# Mutating an antibody Fv against a Rhizobium BON domain-containing protein

The starting design is an antibody Fv modelled against a BON domain-containing protein from Rhizobium, where it sits on a largely helical surface and its adjoining loop.

Target: MVHEPPITSGGLPEHTHIQKTKDALLETKVAGTLAATPDVHSLDIAVAAQSGVVHLSGSAPDQRQIDKAREVAQSVEGVERVVSRLAVGRMGQH

Starting Fv: VH: QVQLQQSDAELVKPGASVKISCKASGYIFTDHLMHWAKQKPEQGLEWIGYIFPELGSSKYNEKFKGKATLTADKSSSTAYMQLNSLTSEDSAVYFCKRNSGRHWGQGTTLTVSS VL: DIQMTQSPASLSVSVGETVTITCRASENINGDLAWYQQKQGKSPQLLVYAAIFLADGVPSRFSGSGSGTQYSLKINSLQSEDFGSYYCQHSGNFPYTFGGGTRLEIK

Structures and changes in binding described here are all predictions, and none has been measured. Heavy-chain residues are prefixed H:, light-chain residues L:, and target residues have no prefix. Numbering is sequential along each chain.

The heavy chain covers the target helix bearing Asp67, Arg70, Glu71, Gln74 and Ser75, and reaches loop residue Glu80. The light chain meets Thr21, Lys22, Leu25 and Lys29 in another helical stretch, along with Glu77 and Gly78 in the loop. Each round mutates the parent, meaning the best design so far, and is compared with it.

## Round 1. H:Asp31, H:Leu33 and H:Asn99

H:Asp31→Asn and H:Leu33→Pro in CDR-H1 accompany H:Asn99→Thr in CDR-H3. All three original residues meet Gln74: the aspartate hydrogen-bonds through its own backbone, the leucine packs against Gln74 and Ser75, and the asparagine bonds to the target backbone.

Predicted binding is greatly reduced, and the parent stays. The variant cannot be placed reliably, so its contacts are unknown. Proline may distort the loop, but the mutations cannot be judged separately.

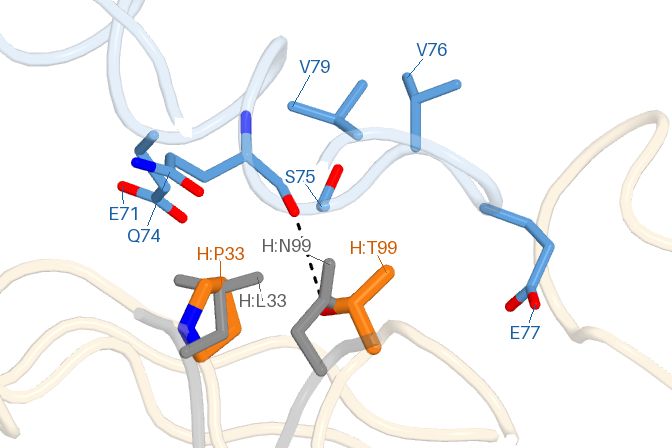
H:Asn99→Thr and H:Leu33→Pro near Glu71, Gln74 and Ser75, with old side chains gray, new ones orange and target residues blue. Here and below, any dashes link polar atoms that lie close in one sampled model; the discussion ignores those that don't recur across predictions.

## Round 2. H:Asn99 and L:Ala34

H:Asn99→His replaces the residue bonded to the Gln74 backbone, while L:Ala34→Lys changes a CDR-L1 residue with no steady contact.

The calculation favors the pair, which becomes the parent. The histidine bonds to the backbones of both Gln74 and Val76 and packs on Ser75, and the lysine lies against Glu77. H:Ser100 also gains a hydrogen bond to Glu80. A polar ring plausibly suits the exposed backbone where the helix ends, and a positive charge the acidic loop, though either could account for the gain.

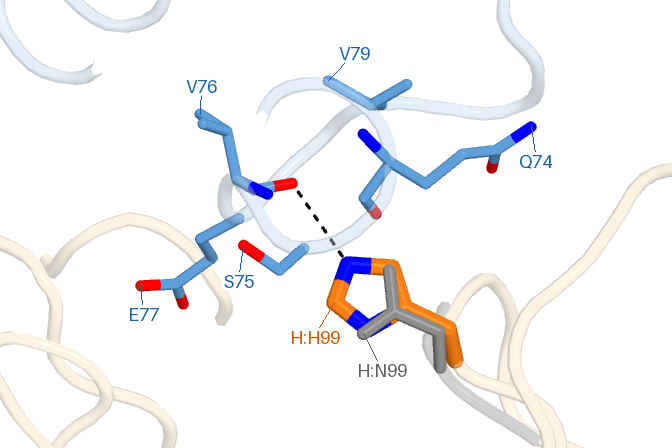
H:Asn99→His beside Gln74, Ser75 and Val76.

## Round 3. L:Tyr49, L:Ile52 and L:Tyr96

The mutations are L:Tyr49→Phe, L:Ile52→Arg and L:Tyr96→Phe. Framework residue L:Tyr49 rests on Glu77 and Gly78, L:Ile52 in CDR-L2 has no lasting contact, and L:Tyr96 in CDR-L3 grazes Ser75.

Predicted binding is reduced, so none is kept. L:Phe49 packs on Lys22 and Gly78, L:Arg52 only brushes Thr21, and L:Phe96 remains marginal. These small shifts do not clearly explain the loss.

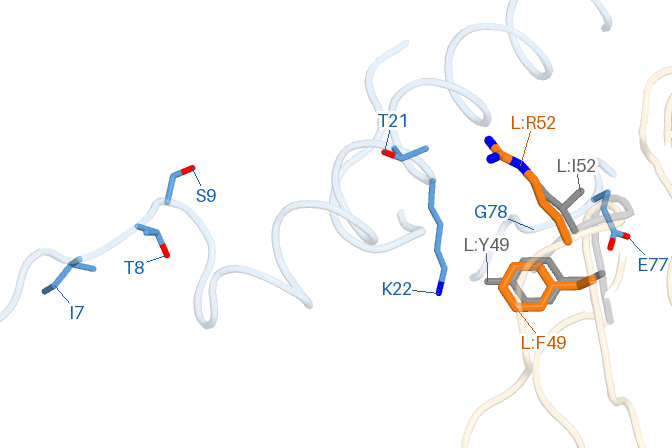
L:Tyr49→Phe and L:Ile52→Arg with Thr21, Lys22, Glu77 and Gly78.

## Round 4. H:Glu54

H:Glu54→Asp shortens a CDR-H2 side chain that forms a salt bridge with Arg70 in the parent.

Predicted binding is improved, and the aspartate is carried forward. The salt bridge persists, so no new contact explains the gain. A shorter, less flexible acid may hold the same pairing at a lower entropic cost.

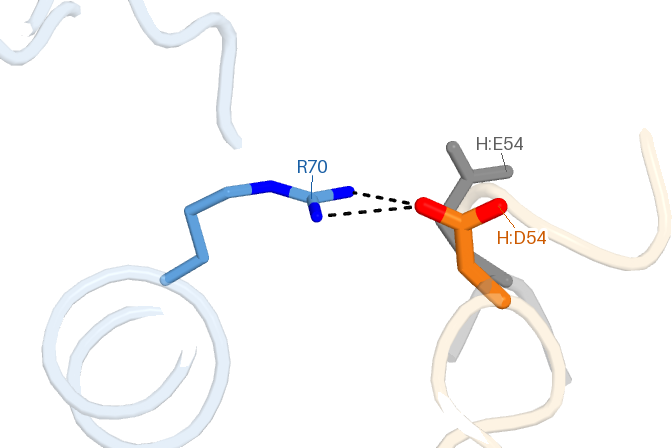
H:Glu54→Asp beside Arg70.

## Round 5. H:Leu55, H:His99 and H:Ser100

H:Leu55→Asn alters the CDR-H2 residue packed against Asp67. H:His99→Ser and H:Ser100→Arg replace the CDR-H3 residues bonded to the Gln74 and Val76 backbones and to Glu80, respectively.

The combination is strongly disfavored by the calculation and is dropped. H:Asn55 hardly reaches Asp67, H:Ser99 loses steady contact, and H:Arg100 lies against Glu80 without a salt bridge. H:Asp54 also comes close to the like-charged Asp67. Losing the CDR-H3 hydrogen bonds is a likely contributor.

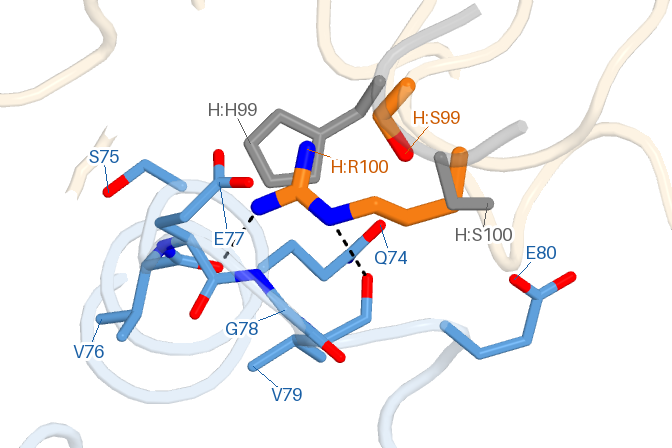
H:Ser100→Arg and H:His99→Ser along the target from Gln74 to Glu80.

## Round 6. H:Asp31 and H:Tyr50

H:Asp31→Gln changes a residue whose backbone bonds to Gln74 and which now also packs on Arg81. H:Tyr50→Arg replaces a CDR-H2 ring that hydrogen-bonds to Glu71 and packs on Glu71 and Ser75.

Predicted binding is reduced, leaving the parent in place. H:Gln31 keeps the backbone bond but leaves Arg81. H:Arg50 forms a salt bridge with Glu71 but leaves Ser75, and H:His99 loses its bond to Gln74. The new charge pair apparently cannot offset these losses.

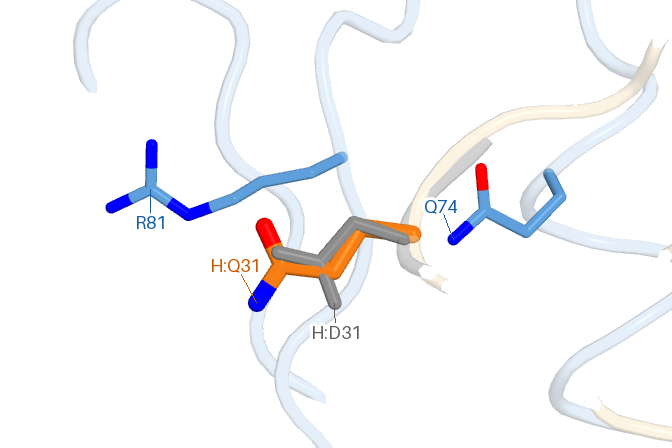
H:Asp31→Gln with Gln74 and Arg81.

## Round 7. H:Leu33, H:Leu55 and H:Ser57

H:Leu33→Asn and H:Leu55→Arg replace the leucines lying on Gln74 and Ser75 and on Asp67, respectively. H:Ser57→Glu changes a CDR-H2 residue hydrogen-bonded to Glu71.

The calculation strongly disfavors the set, and it is discarded. H:Asn33 bonds to Gln74 and the Glu71 backbone, but H:Asp31 loses its bond to Gln74. H:Arg55 pairs with Asp67 while approaching the positive Arg70, and H:Glu57 scarcely meets Glu71. On a helix of mixed charge, attraction to one residue may bring repulsion from its neighbor.

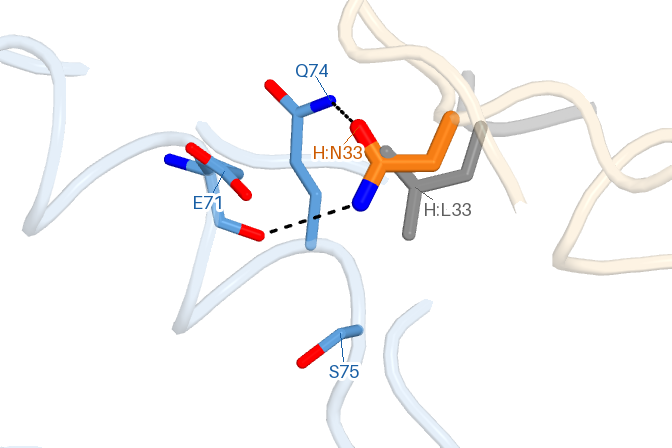
H:Leu33→Asn with Glu71, Gln74 and Ser75.

## Round 8. L:Gly92

L:Gly92→His adds a side chain at a CDR-L3 position with no steady target contact.

Predicted binding is essentially unchanged, and the glycine stays. The histidine does not engage the target either, which probably explains why it is tolerated.

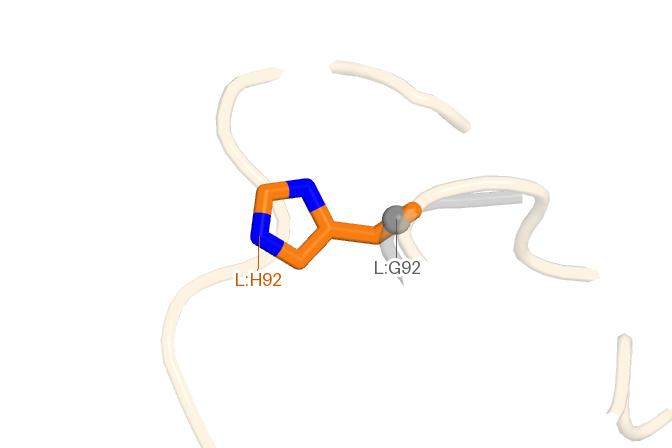
L:Gly92→His, with no target residue close enough to be drawn.

## Round 9. H:Ser57, L:Gly31 and L:Tyr49

H:Ser57→Arg replaces the serine bonded to Glu71. It comes with L:Gly31→Ile, at a CDR-L1 position that brushes Glu77, and L:Tyr49→His, at the ring resting on Glu77 and Gly78.

The calculation finds little difference, so the parent is retained. H:Arg57 forms a salt bridge with Glu71 but sits near Lys68, and these effects may cancel. L:Ile31 grazes Leu25, while L:His49 makes only glancing contacts, suggesting that the tyrosine's packing is dispensable.

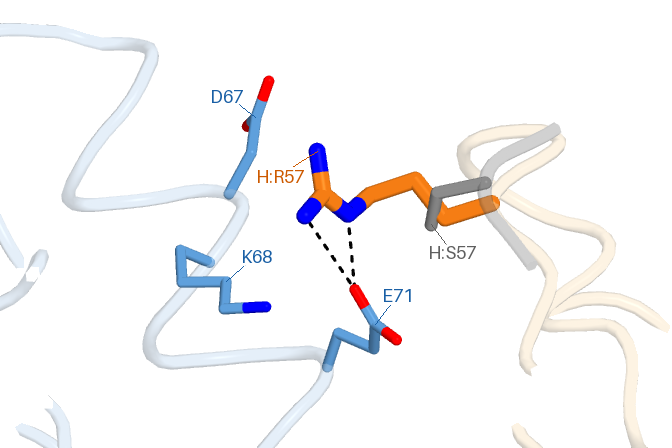
H:Ser57→Arg among Asp67, Lys68 and Glu71.

## Round 10. L:Asp32, L:Tyr49 and L:Tyr96

L:Asp32→Trp replaces a CDR-L1 acid that pairs with Lys29 but lies near the like-charged Glu77. L:Tyr49→Ser removes the ring on Glu77 and Gly78, and L:Tyr96→Trp enlarges the one grazing Ser75.

Predicted binding is improved, and all three pass into the new parent. L:Trp32 packs across Leu25, Lys29 and Glu77, whereas L:Ser49 and L:Trp96 touch the target only lightly. CDR-L3 engages further, with L:Ser91 on Glu77, L:Asn93 bonded to Lys29 and L:Phe94 on Ser75, although backbone bonds from L:Asn30 and L:Leu33 are lost. Exchanging a partly repelled acid for a broad ring is a plausible cause, but is not tested alone.

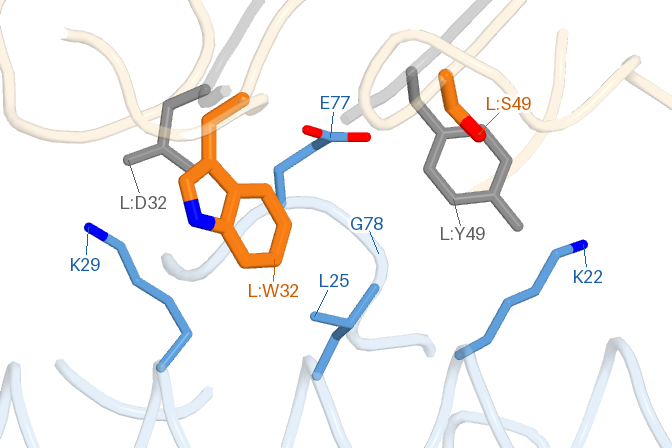
L:Asp32→Trp and L:Tyr49→Ser with Lys22, Leu25, Lys29, Glu77 and Gly78.

## Round 11. H:Tyr50 and L:Lys34

H:Tyr50→Leu removes the ring and hydroxyl that engage Glu71 and Ser75, and L:Lys34→Val removes the positive charge beside Glu77.

Predicted binding is sharply reduced, and neither is adopted. H:Leu50 has no steady contact, while L:Val34 still packs on Glu77. A new salt bridge from H:Arg98 to Glu80 does not compensate. Together with round 6, this suggests that the tyrosine's combination of packing and hydrogen bonding matters, though losing the lysine may also contribute.

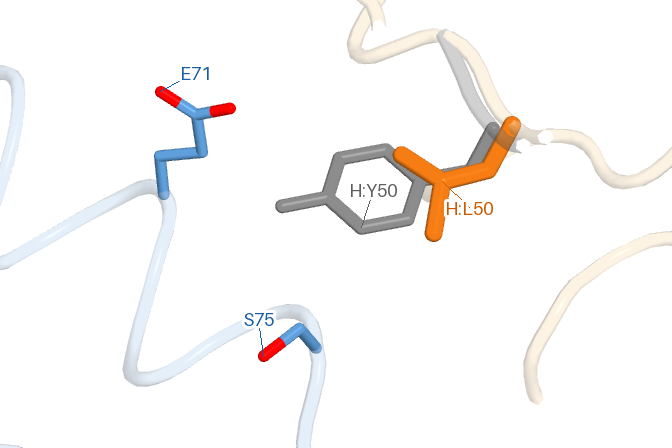
H:Tyr50→Leu with Glu71 and Ser75.

## Round 12. H:Asp31, H:Leu55 and L:Phe53

H:Asp31→Glu lengthens the residue whose backbone bonds to Gln74, and H:Leu55→Tyr enlarges the one on Asp67. L:Phe53→Val shrinks a CDR-L2 side chain packed against Ile18, Lys22 and Leu25.

This variant is heavily disfavored by the calculation, so the parent stands. H:Glu31 keeps the backbone bond, and H:Tyr55 adds hydrogen bonds to Glu71 and the Asp67 backbone. L:Val53, however, loses its hold on the target. Uncovering that largely hydrophobic patch may cost more than the new polar contacts return.

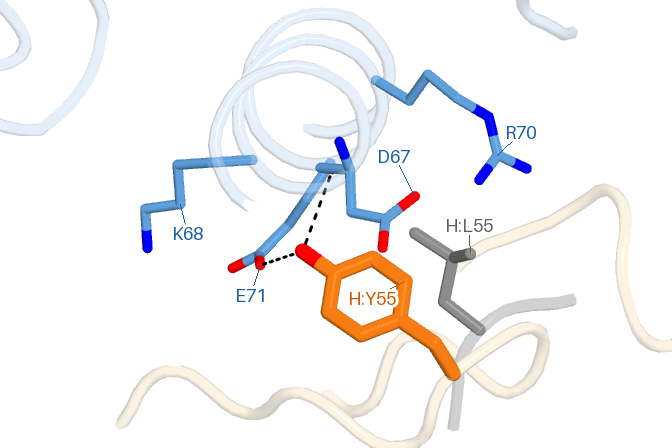
H:Leu55→Tyr with Asp67, Lys68, Arg70 and Glu71.

## Round 13. L:Ala50

L:Ala50→Arg puts a long, positive side chain at a CDR-L2 position that just reaches Glu77.

Predicted binding is about the same, and the alanine remains. The arginine brushes Leu25 and forms no salt bridge with Glu77, so its charge seems to go unused.

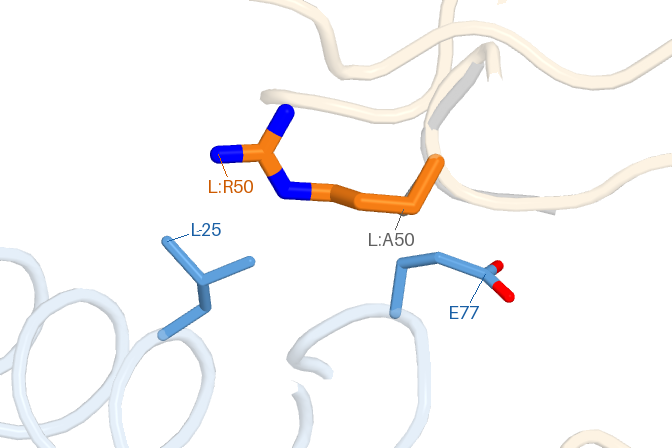
L:Ala50→Arg with Leu25 and Glu77.

## Round 14. L:Leu33

L:Leu33→Tyr changes a CDR-L1 residue that has no steady target contact in this parent.

The mutation leaves predicted binding effectively unchanged and is not kept. The tyrosine also stays clear of the target. As in round 13, L:Trp32 leaves Leu25 and the bond to Lys29 passes from L:Asn93 to the L:Gly92 backbone, suggesting that these particular contacts are not decisive.

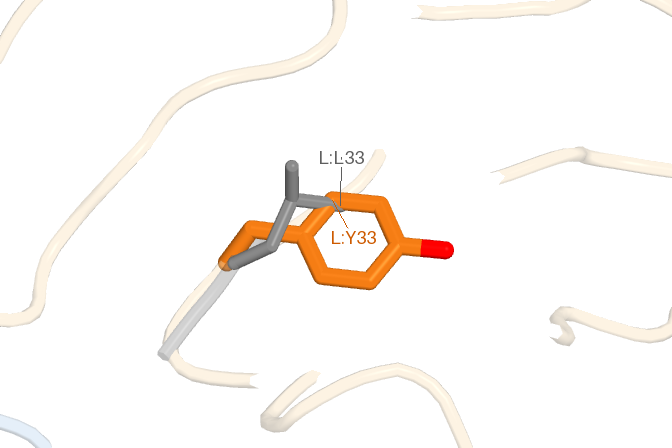
L:Leu33→Tyr, with no target residue near enough to be shown.

## Round 15. H:Leu33 and H:Ser100

H:Leu33→Tyr enlarges the side chain on Gln74 and Ser75, while H:Ser100→Gly removes the one that packs on and bonds to Glu80.

Predicted binding is much reduced, and the pair is set aside. No dependable binding arrangement emerges, so contacts cannot explain the result. The tyrosine may crowd the helix, or the glycine may loosen CDR-H3.

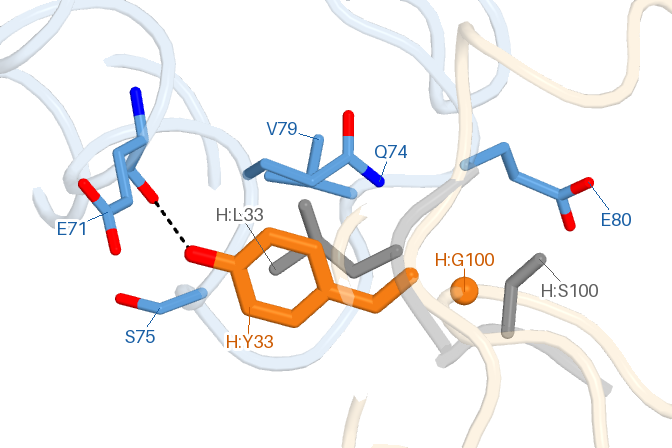
H:Leu33→Tyr and H:Ser100→Gly with Glu71, Gln74, Ser75, Val79 and Glu80.

## Round 16. L:Phe94

L:Phe94→Tyr adds a hydroxyl to the CDR-L3 ring packed on Ser75.

The calculation shows no clear preference, and the phenylalanine is retained. The tyrosine keeps the packing and adds a hydrogen bond to the Ser75 backbone, which may only repay the cost of displacing water.

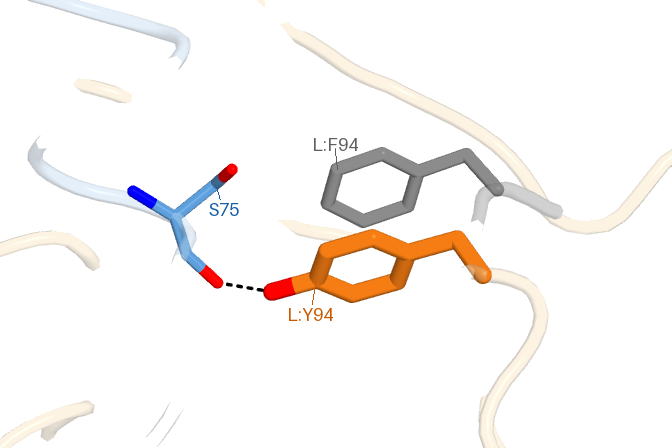
L:Phe94→Tyr beside Ser75.

## The resulting design and what the target favors

The best design comes from round 10 and carries H:Glu54→Asp, H:Asn99→His, L:Asp32→Trp, L:Ala34→Lys, L:Tyr49→Ser and L:Tyr96→Trp. Its predicted binding is greatly improved over the start, and its interface is modelled with confidence.

Final Fv: VH: QVQLQQSDAELVKPGASVKISCKASGYIFTDHLMHWAKQKPEQGLEWIGYIFPDLGSSKYNEKFKGKATLTADKSSSTAYMQLNSLTSEDSAVYFCKRHSGRHWGQGTTLTVSS VL: DIQMTQSPASLSVSVGETVTITCRASENINGWLKWYQQKQGKSPQLLVSAAIFLADGVPSRFSGSGSGTQYSLKINSLQSEDFGSYYCQHSGNFPWTFGGGTRLEIK

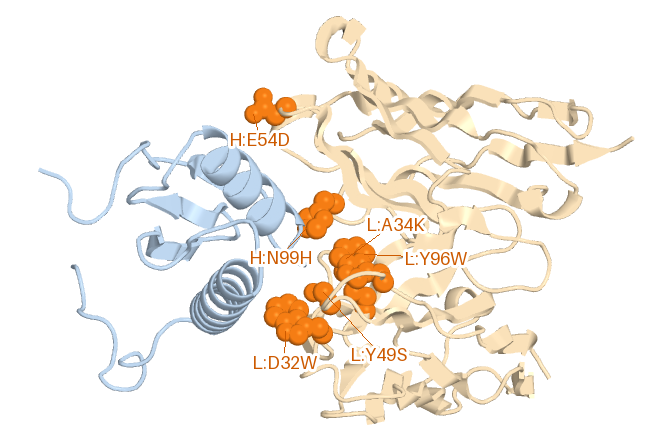
The final complex, with the target pale blue, the binder pale orange and side chains that differ from the start as orange spheres.

The predictions favor close packing and hydrogen bonding along the helix from Asp67 to Ser75. H:Leu33, H:Phe52 and H:Leu55 supply nonpolar cover, H:Tyr50 supplies a ring and a hydroxyl for Glu71, and a short acid at H:54 suits Arg70. Where the helix turns into the loop, the preferred design offers H:His99 to the Gln74 and Val76 backbones and a small hydroxyl, H:Ser100, to Glu80. On the light chain it places aromatic rings, L:Phe53 and L:Trp32, over the surface from Ile18 to Lys29, and a lysine at L:34 beside Glu77. Only the preference at H:54 is isolated by a single mutation.

The predictions argue against replacing H:Leu33, H:Tyr50 or H:Leu55, stripping CDR-H3 of its hydrogen bonds, or shrinking L:Phe53, although each of these changes comes with others. They give little support to adding charges beside mixed-charge neighbors, or bulk at positions that do not reach the target. An extra salt bridge or hydrogen bond does not by itself improve predicted binding, particularly when existing packing is given up for it.